# A helical minibinder against Peptidase P60

The target, Peptidase P60 from Hyphomicrobiales: MIRREVLSEAEKWLGTPYRHQAAERGVGCDCLGLIRGVWASVYGTTIPLAAPYAADWAERCGAERLLHAARLYCGPAVPVLHMAPGDLIFFRWRPQFAAKHVGILADADHFIHAYEQAGVVKSALVAGWRRRIAAVHRFPEKTEVC

The starting design: MELKIVKIFYKDEFEMELKGTEEEKEEYREDLKEEIEEADDEEIKKLLKFLYGELEKHIKGEKSREEAMKSLKEFIR

The two are predicted to dock like this:
């Protein structure tokens, strides 16, 4: 299953320093950079996930570009109750904000993500993070990309 | 380690929530209350109770946003 390959790759990224707009394992990445790097390693192609990078996150730009791209490239959202290790978890700070953070579920209680003050880490999925889950998407099987 | 990352997240959450409207701050207070009841980890529960106390003081006008953040930064130091 592709999710095992995704997790195996994501674990290789642990300890990668945080770097805005980067996607280089062990050198630097941001939250989307982690996903792009894992995708490139698993599929051998670049995923065009665009993300808001600027300080205007707080301006409520309103566009759900990240979730739109997720639906386009990963298919329909997975119900949160059915999320499984290797799934993409997207977060938003407030209900009215666009989703702008993403990580990879590692197990029932942890996820791997690039967090600005910590780099790529495995974080506990505490209630504050759980309340902010905006969507769950699954990496497509390689045959589905055809 | 893991607790350190959790502390960073809750600090960022608290700072964002204190910039909200009065209704948003009241909703956050209720969220924290529920989270305290459900928390399994004693260190996380201790942190949540601290956040709840500082938030209440701020809502009641006893502490400014800056004062509450200073107290939190000292608590998680």
């Amino acid at each position: 299953m592709i999710r095992r390959e995704v997790l195996s790759e994501a674990e290789k990224w642990l300890g990668t320093p945080y770097r805005h707009q980067a996607a280089e394992r062990g050198v630097g990445c941001d939250c989307l950079g982690l996903i792009r790097g894992v995708w490139a390693s698993v599929y051998g192609t670049t995923i065009p996930l665009a993300a808001p990078y600027a300080a205007d996150w707080a301006e409520r730009c309103g566009a759900e570009r990240l979730l739109h791209a997720a639906r386009l490239y990963c298919g329909p959202a997975v119900p949160v109750l059915h999320m499984a290790p290797g799934d993409l978890i997207f977060f938003r700070w407030r209900p009215q904000f666009a989703a702008k953070h993403v990580g990879i579920l590692a197990d029932a209680d942890h996820f791997i993500h690039a967090y600005e003050q910590a780099g790529v880490v495995k974080s506990a999925l505490v209630a504050g993070w759980r309340r902010r889950i905006a969507a769950v998407h699954r990496f497509p099987e390689k045959t589905e990309v055809c | 380690m893991e607790l350190k990352i959790v502390k960073i997240f809750y600090k960022d959450e608290f700072e964002m929530e204190l910039k909200g409207t009065e209704e948003e701050k009241e909703e956050y207070r209720e969220d924290l209350k529920e989270e305290i009841e459900e928390a399994d980890d004693e260190e996380i529960k201790k942190l949540l109770k601290f956040l709840y106390g500082e938030l209440e003081k701020h809502i009641k006008g006893e502490k400014s946003r800056e004062e509450a953040m200073k107290s939190l930064k000292e608590f998680i130091r």

The site combines the target's nonpolar and aromatic W93, Y115, V121, V126 and W129 with its positively charged R94, R131 and R132. Binder helix 1 lies across the nonpolar patch, while acidic side chains from helices 1 and 2 meet the arginines.

Every structure and binding effect described here is predicted by computation, not measured. Each variant is compared with the reference, meaning the best design so far.

## Around target V126 and V121

What does I44Y do in binder helix 3?

Prediction: Computed binding goes up. The isoleucine makes no lasting contact, whereas the tyrosine reaches target V126, probably because its ring extends farther. Binder Y10 also gains a hydrogen bond to the backbone of target G128, though binder E24 loses one to target Q96. This variant becomes the reference.

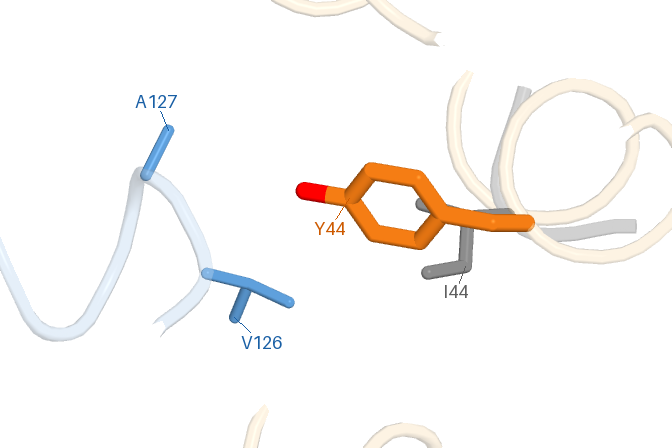
I44Y beside target V126 and A127, with the old side chain gray, the new one orange and target residues blue. In every panel, a dashed line is a polar contact in that particular model; the text counts only contacts that most of the models share.

What happens with I5V in helix 1?

Prediction: Predicted binding is essentially unchanged. Both side chains rest against target V121, so the methyl group that valine lacks appears to contribute little. The reference keeps I5.

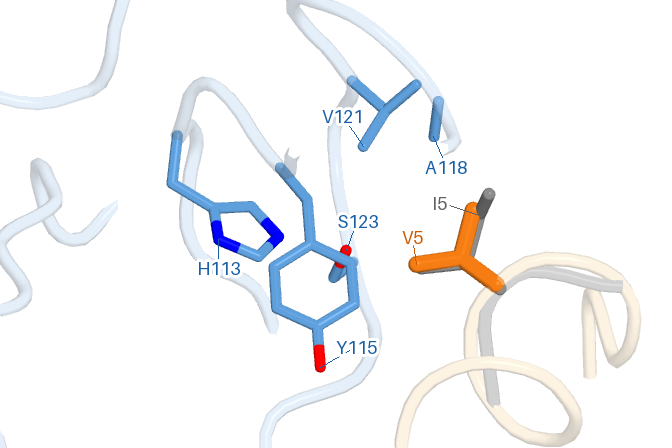
I5V near target Y115, A118 and V121.

## The surface around target R94, W93 and G128

How does E17S affect the binder?

Prediction: Predicted affinity decreases. Binder E17 forms salt bridges with target R94 and R132, while the short, neutral serine only grazes R94. The binder repositions, and its Y10 leaves target V126 and the G128 backbone for R132. The glutamate, which stays, may help hold helix 1 in place.

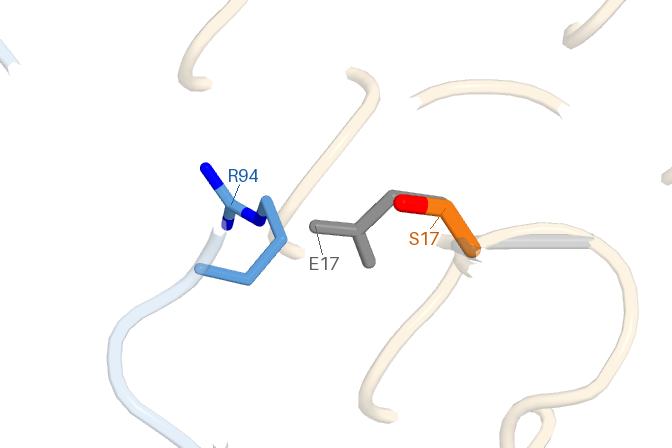
E17S near target R94, with the old binder laid onto the new pose.

What about Y10Q together with E13D?

Prediction: This variant is a much poorer predicted binder and is not kept. Binder position 10 gives up target V126 and G128 for W93. At position 13, the shorter acid keeps target W93 but trades R131 and R132 for F97 and a salt bridge to K100. The whole binder sits differently, and neither change can be blamed alone.

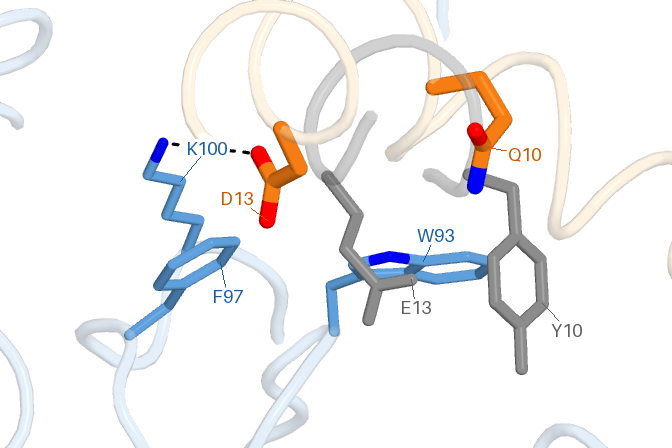
Y10Q and E13D with target W93, F97 and K100, the old binder laid onto the new pose.

What follows from F9L in helix 1?

Prediction: Computed binding goes down sharply. Binder F9 nestles among target W93, Y115, G128 and W129, but with leucine the binder cannot be placed reliably. A broad, flat ring probably fills this aromatic surrounding in a way that a smaller, branched side chain cannot. F9 stays.

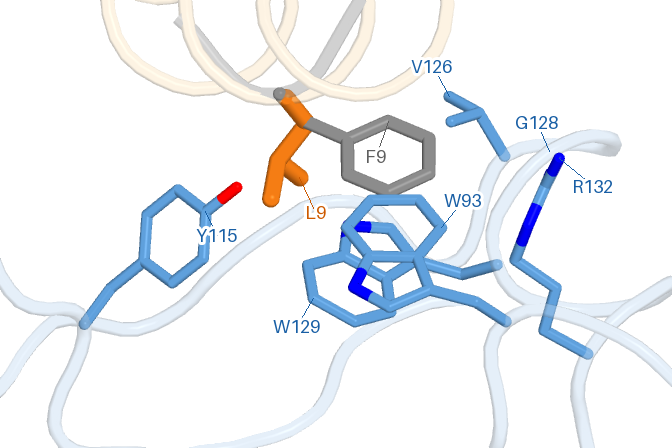
F9L among target W93, Y115, G128 and W129, with the variant laid onto the earlier design's pose.

How does Y44W fare?

Prediction: It is expected to reduce affinity greatly. The tryptophan meets target G128 instead of V126, and the binder moves, pulling its I5 off target V121 and its Y10 off V126. The double ring may be too bulky to sit where tyrosine does, so the reference keeps Y44.

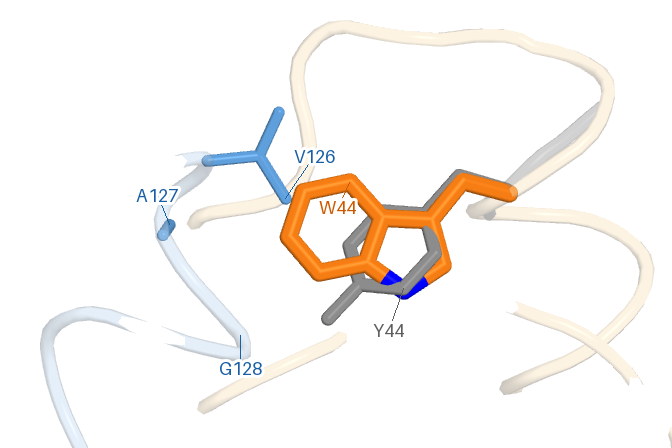
Y44W near target V126, A127 and G128, with the old binder laid onto the new pose.

What is the effect of E17D?

Prediction: Predicted binding is strongly reduced. Aspartate keeps the salt bridge to target R94 but loses R132, and the binder settles differently, its Y10 again leaving target V126. Taken with the serine result, this suggests that E17 supplies reach as well as charge, and it is retained. The contacts do not explain why aspartate fares worse than serine.

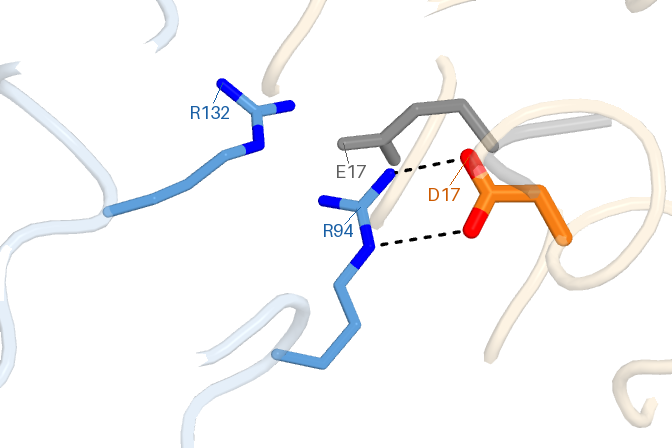
E17D with target R94 and R132.

## Along the edges of the site

What does V6M do in helix 1?

Prediction: Predicted affinity decreases steeply. Binder V6 only brushes target A124 and V126, yet the methionine variant has no dependable placement on the target. There may be too little room for a longer side chain, although such light contacts cannot establish that. V6 remains.

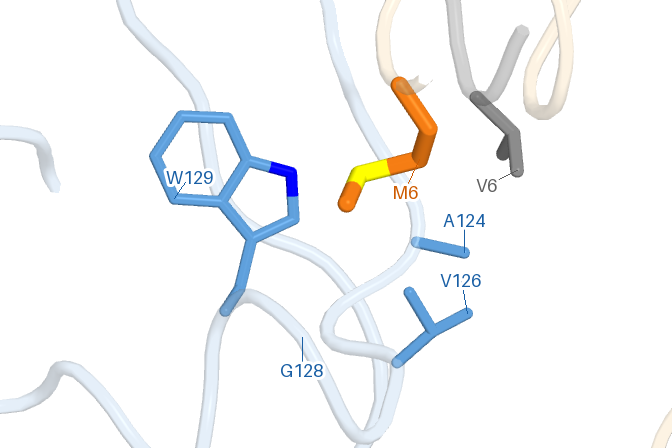
V6M near target A124, V126 and W129.

How does the binder respond to D12V?

Prediction: Computed binding goes down a long way. Binder D12 lies against target W93 and hydrogen bonds to Y115. Valine cannot form that bond and only skims target W93, Y115 and Q117. The spot appears to suit a polar partner, and the aspartate is kept.

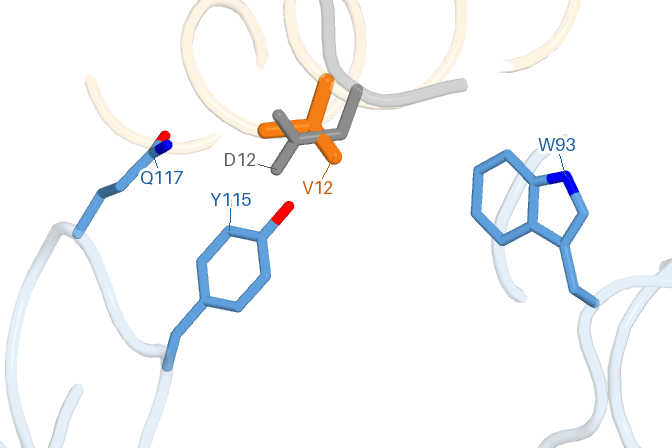
D12V with target W93, Y115 and Q117.

What happens with Y28Q in helix 2?

Prediction: The variant is a far poorer predicted binder. Binder Y28 makes only glancing contact with target R131, but glutamine leaves the binding arrangement uncertain. The contacts do not account for this; perhaps the ring supports the binder's own fold. Y28 stays.

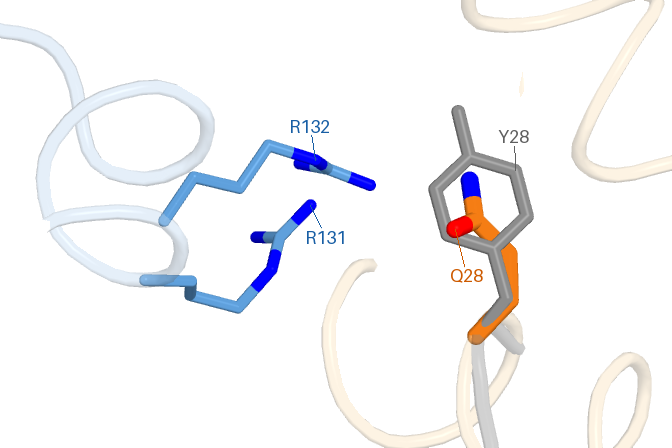
Y28Q near target R131 and R132, with the variant laid onto the earlier design's pose.

## The nonpolar contacts at target V121 and V126

What comes of I5L?

Prediction: Predicted binding is improved. Leucine touches target V121, just as isoleucine and valine do. Elsewhere, binder E24 regains its hydrogen bond to target Q96, and binder F9 loses target Y115. These contacts offer no clear cause, but leucine favors a helix more than either β-branched residue and may fit the surface better. This variant becomes the reference.

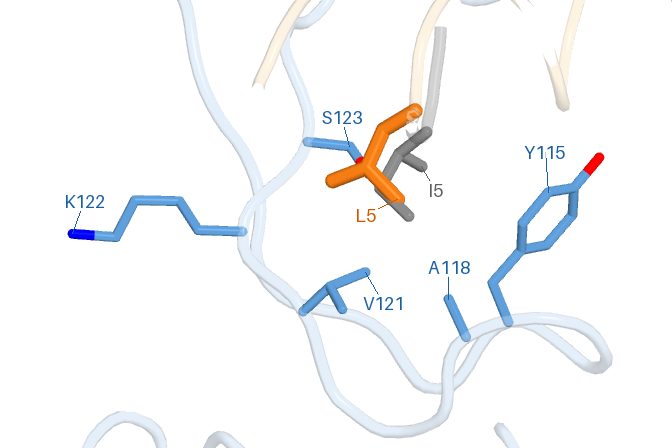
I5L near target Y115, A118 and V121.

What does the reversal Y44I do with L5 in place?

Prediction: Computed binding goes down markedly. Position 44 loses hold of target V126, and binder Y10 loses its contact and backbone hydrogen bond with target G128. This mirrors I44Y and suggests that Y44, which is retained, both covers target V126 and helps position binder Y10.

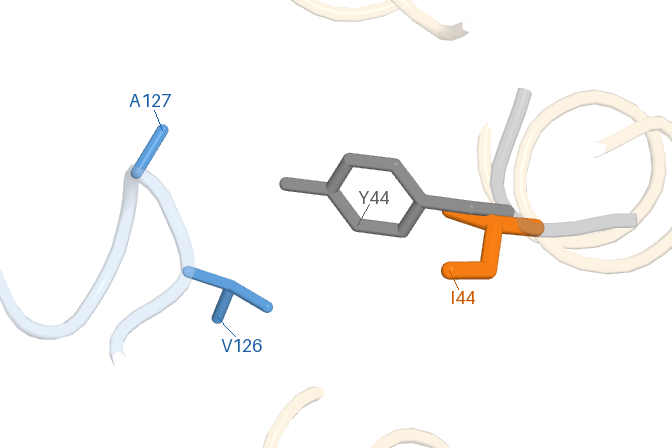
Y44I beside target V126 and A127.

## Where helices 1 and 2 meet polar and aromatic residues

How do E13L and E24D perform together?

Prediction: Predicted affinity increases. Binder L13 gives up salt bridges to target R131 and R132 but still lies against W93 and R132. Binder D24 keeps the salt bridge to target R94 while dropping the hydrogen bond to Q96, and binder F9 gains target V126. Leucine may suit the tryptophan ring and the arginine's hydrocarbon stem, but neither change is tested alone. Both enter the reference.

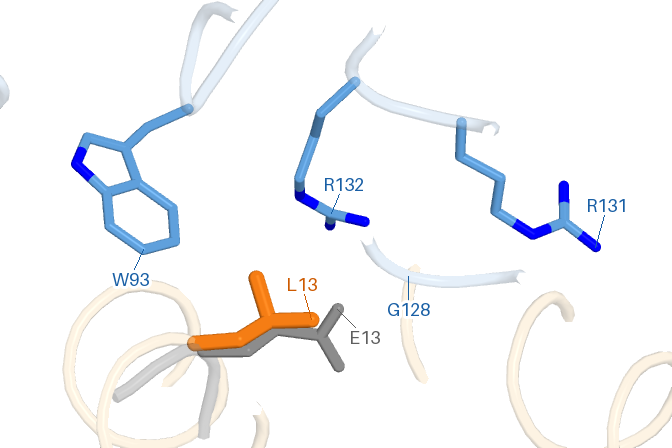
E13L with target W93, G128, R131 and R132.

What does Y10Q do by itself?

Prediction: It is expected to reduce affinity. Binder Y10 covers target V126 and G128 and hydrogen bonds to the G128 backbone, whereas glutamine merely brushes V126. Glycine has no side chain, so its exposed backbone plausibly offers both a flat seat for the ring and a partner for the hydroxyl. The reference keeps Y10.

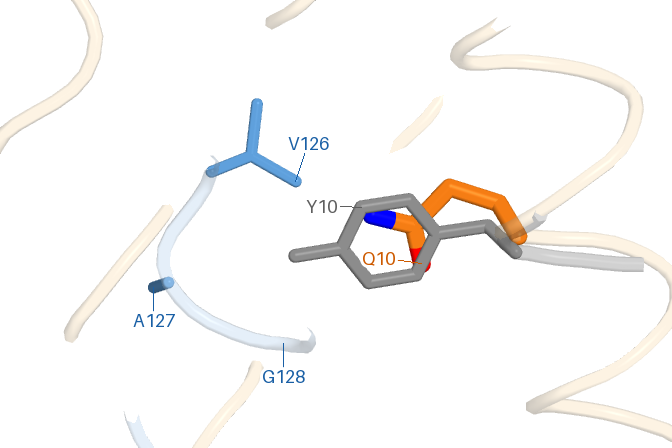
Y10Q near target V126, A127 and G128.

What is the result of pairing V6F with D24E?

Prediction: Predicted binding is greatly reduced, and both changes are dropped. Binder F6 presses against target V126, which binder F9 no longer touches. Binder E24 keeps target R94 and adds a salt bridge to R60 and a hydrogen bond to Q96, so added contacts need not mean a better design. Crowding at position 6 would agree with V6M, but the two changes cannot be separated here.

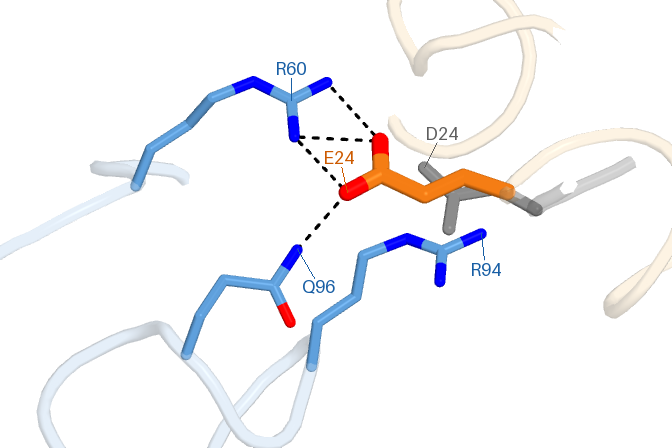
D24E with target R60, R94 and Q96.

How does D12L turn out?

Prediction: Computed binding goes down. In this reference, binder D12 hydrogen bonds to target Y115 and Q117, while leucine offers only nonpolar contact with Y115. Binder F9 also loses target V126. As with valine, losing the polar group is the likely cost, and D12 stays.

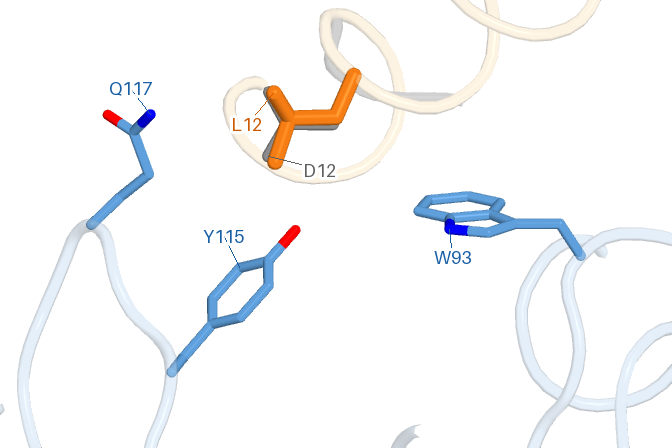
D12L with target W93, Y115 and Q117.

## The interface as a whole

The best design carries I44Y, I5L, E13L and E24D. It is a far better predicted binder than the starting design, and its interface is modelled with confidence.

The final sequence: MELKLVKIFYKDLFEMELKGTEEDKEEYREDLKEEIEEADDEEYKKLLKFLYGELEKHIKGEKSREEAMKSLKEFIR

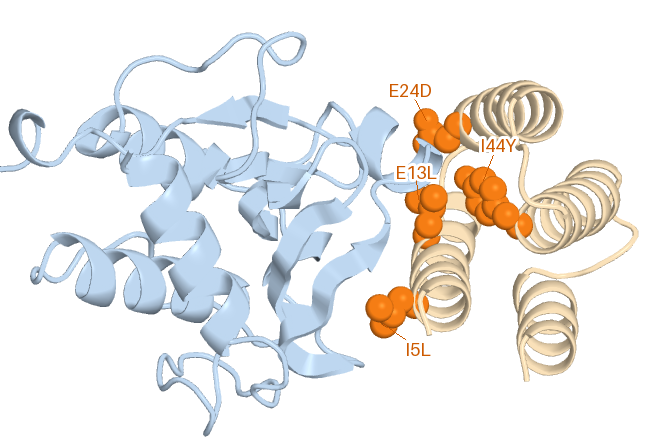
The final complex, with the target pale blue, the binder pale orange and side chains that differ from the start as orange spheres.

What does this target want from a binder?

The predictions favor an aromatic center: binder F9 among target W93, V126, G128 and W129, binder Y10 bonded to the target G128 backbone, and binder Y44 against target V126. Leucine is preferred at binder position 5, beside target V121. It also appears to suit position 13, beside target W93, though that evidence comes only in combination with D24.

Around this center, the predictions favor well-placed acids. Binder D12 hydrogen bonds to target Y115 and Q117, and binder E17 spans target R94 and R132. Binder D24 also pairs with target R94, while binder D31, E34 and E35, never varied here, pair with target R131.

In the binder, the predictions argue against replacing the rings at 9, 10 and 28, putting isoleucine or tryptophan at 44, shortening the side chain at 17, making 12 nonpolar, or enlarging the valine at 6.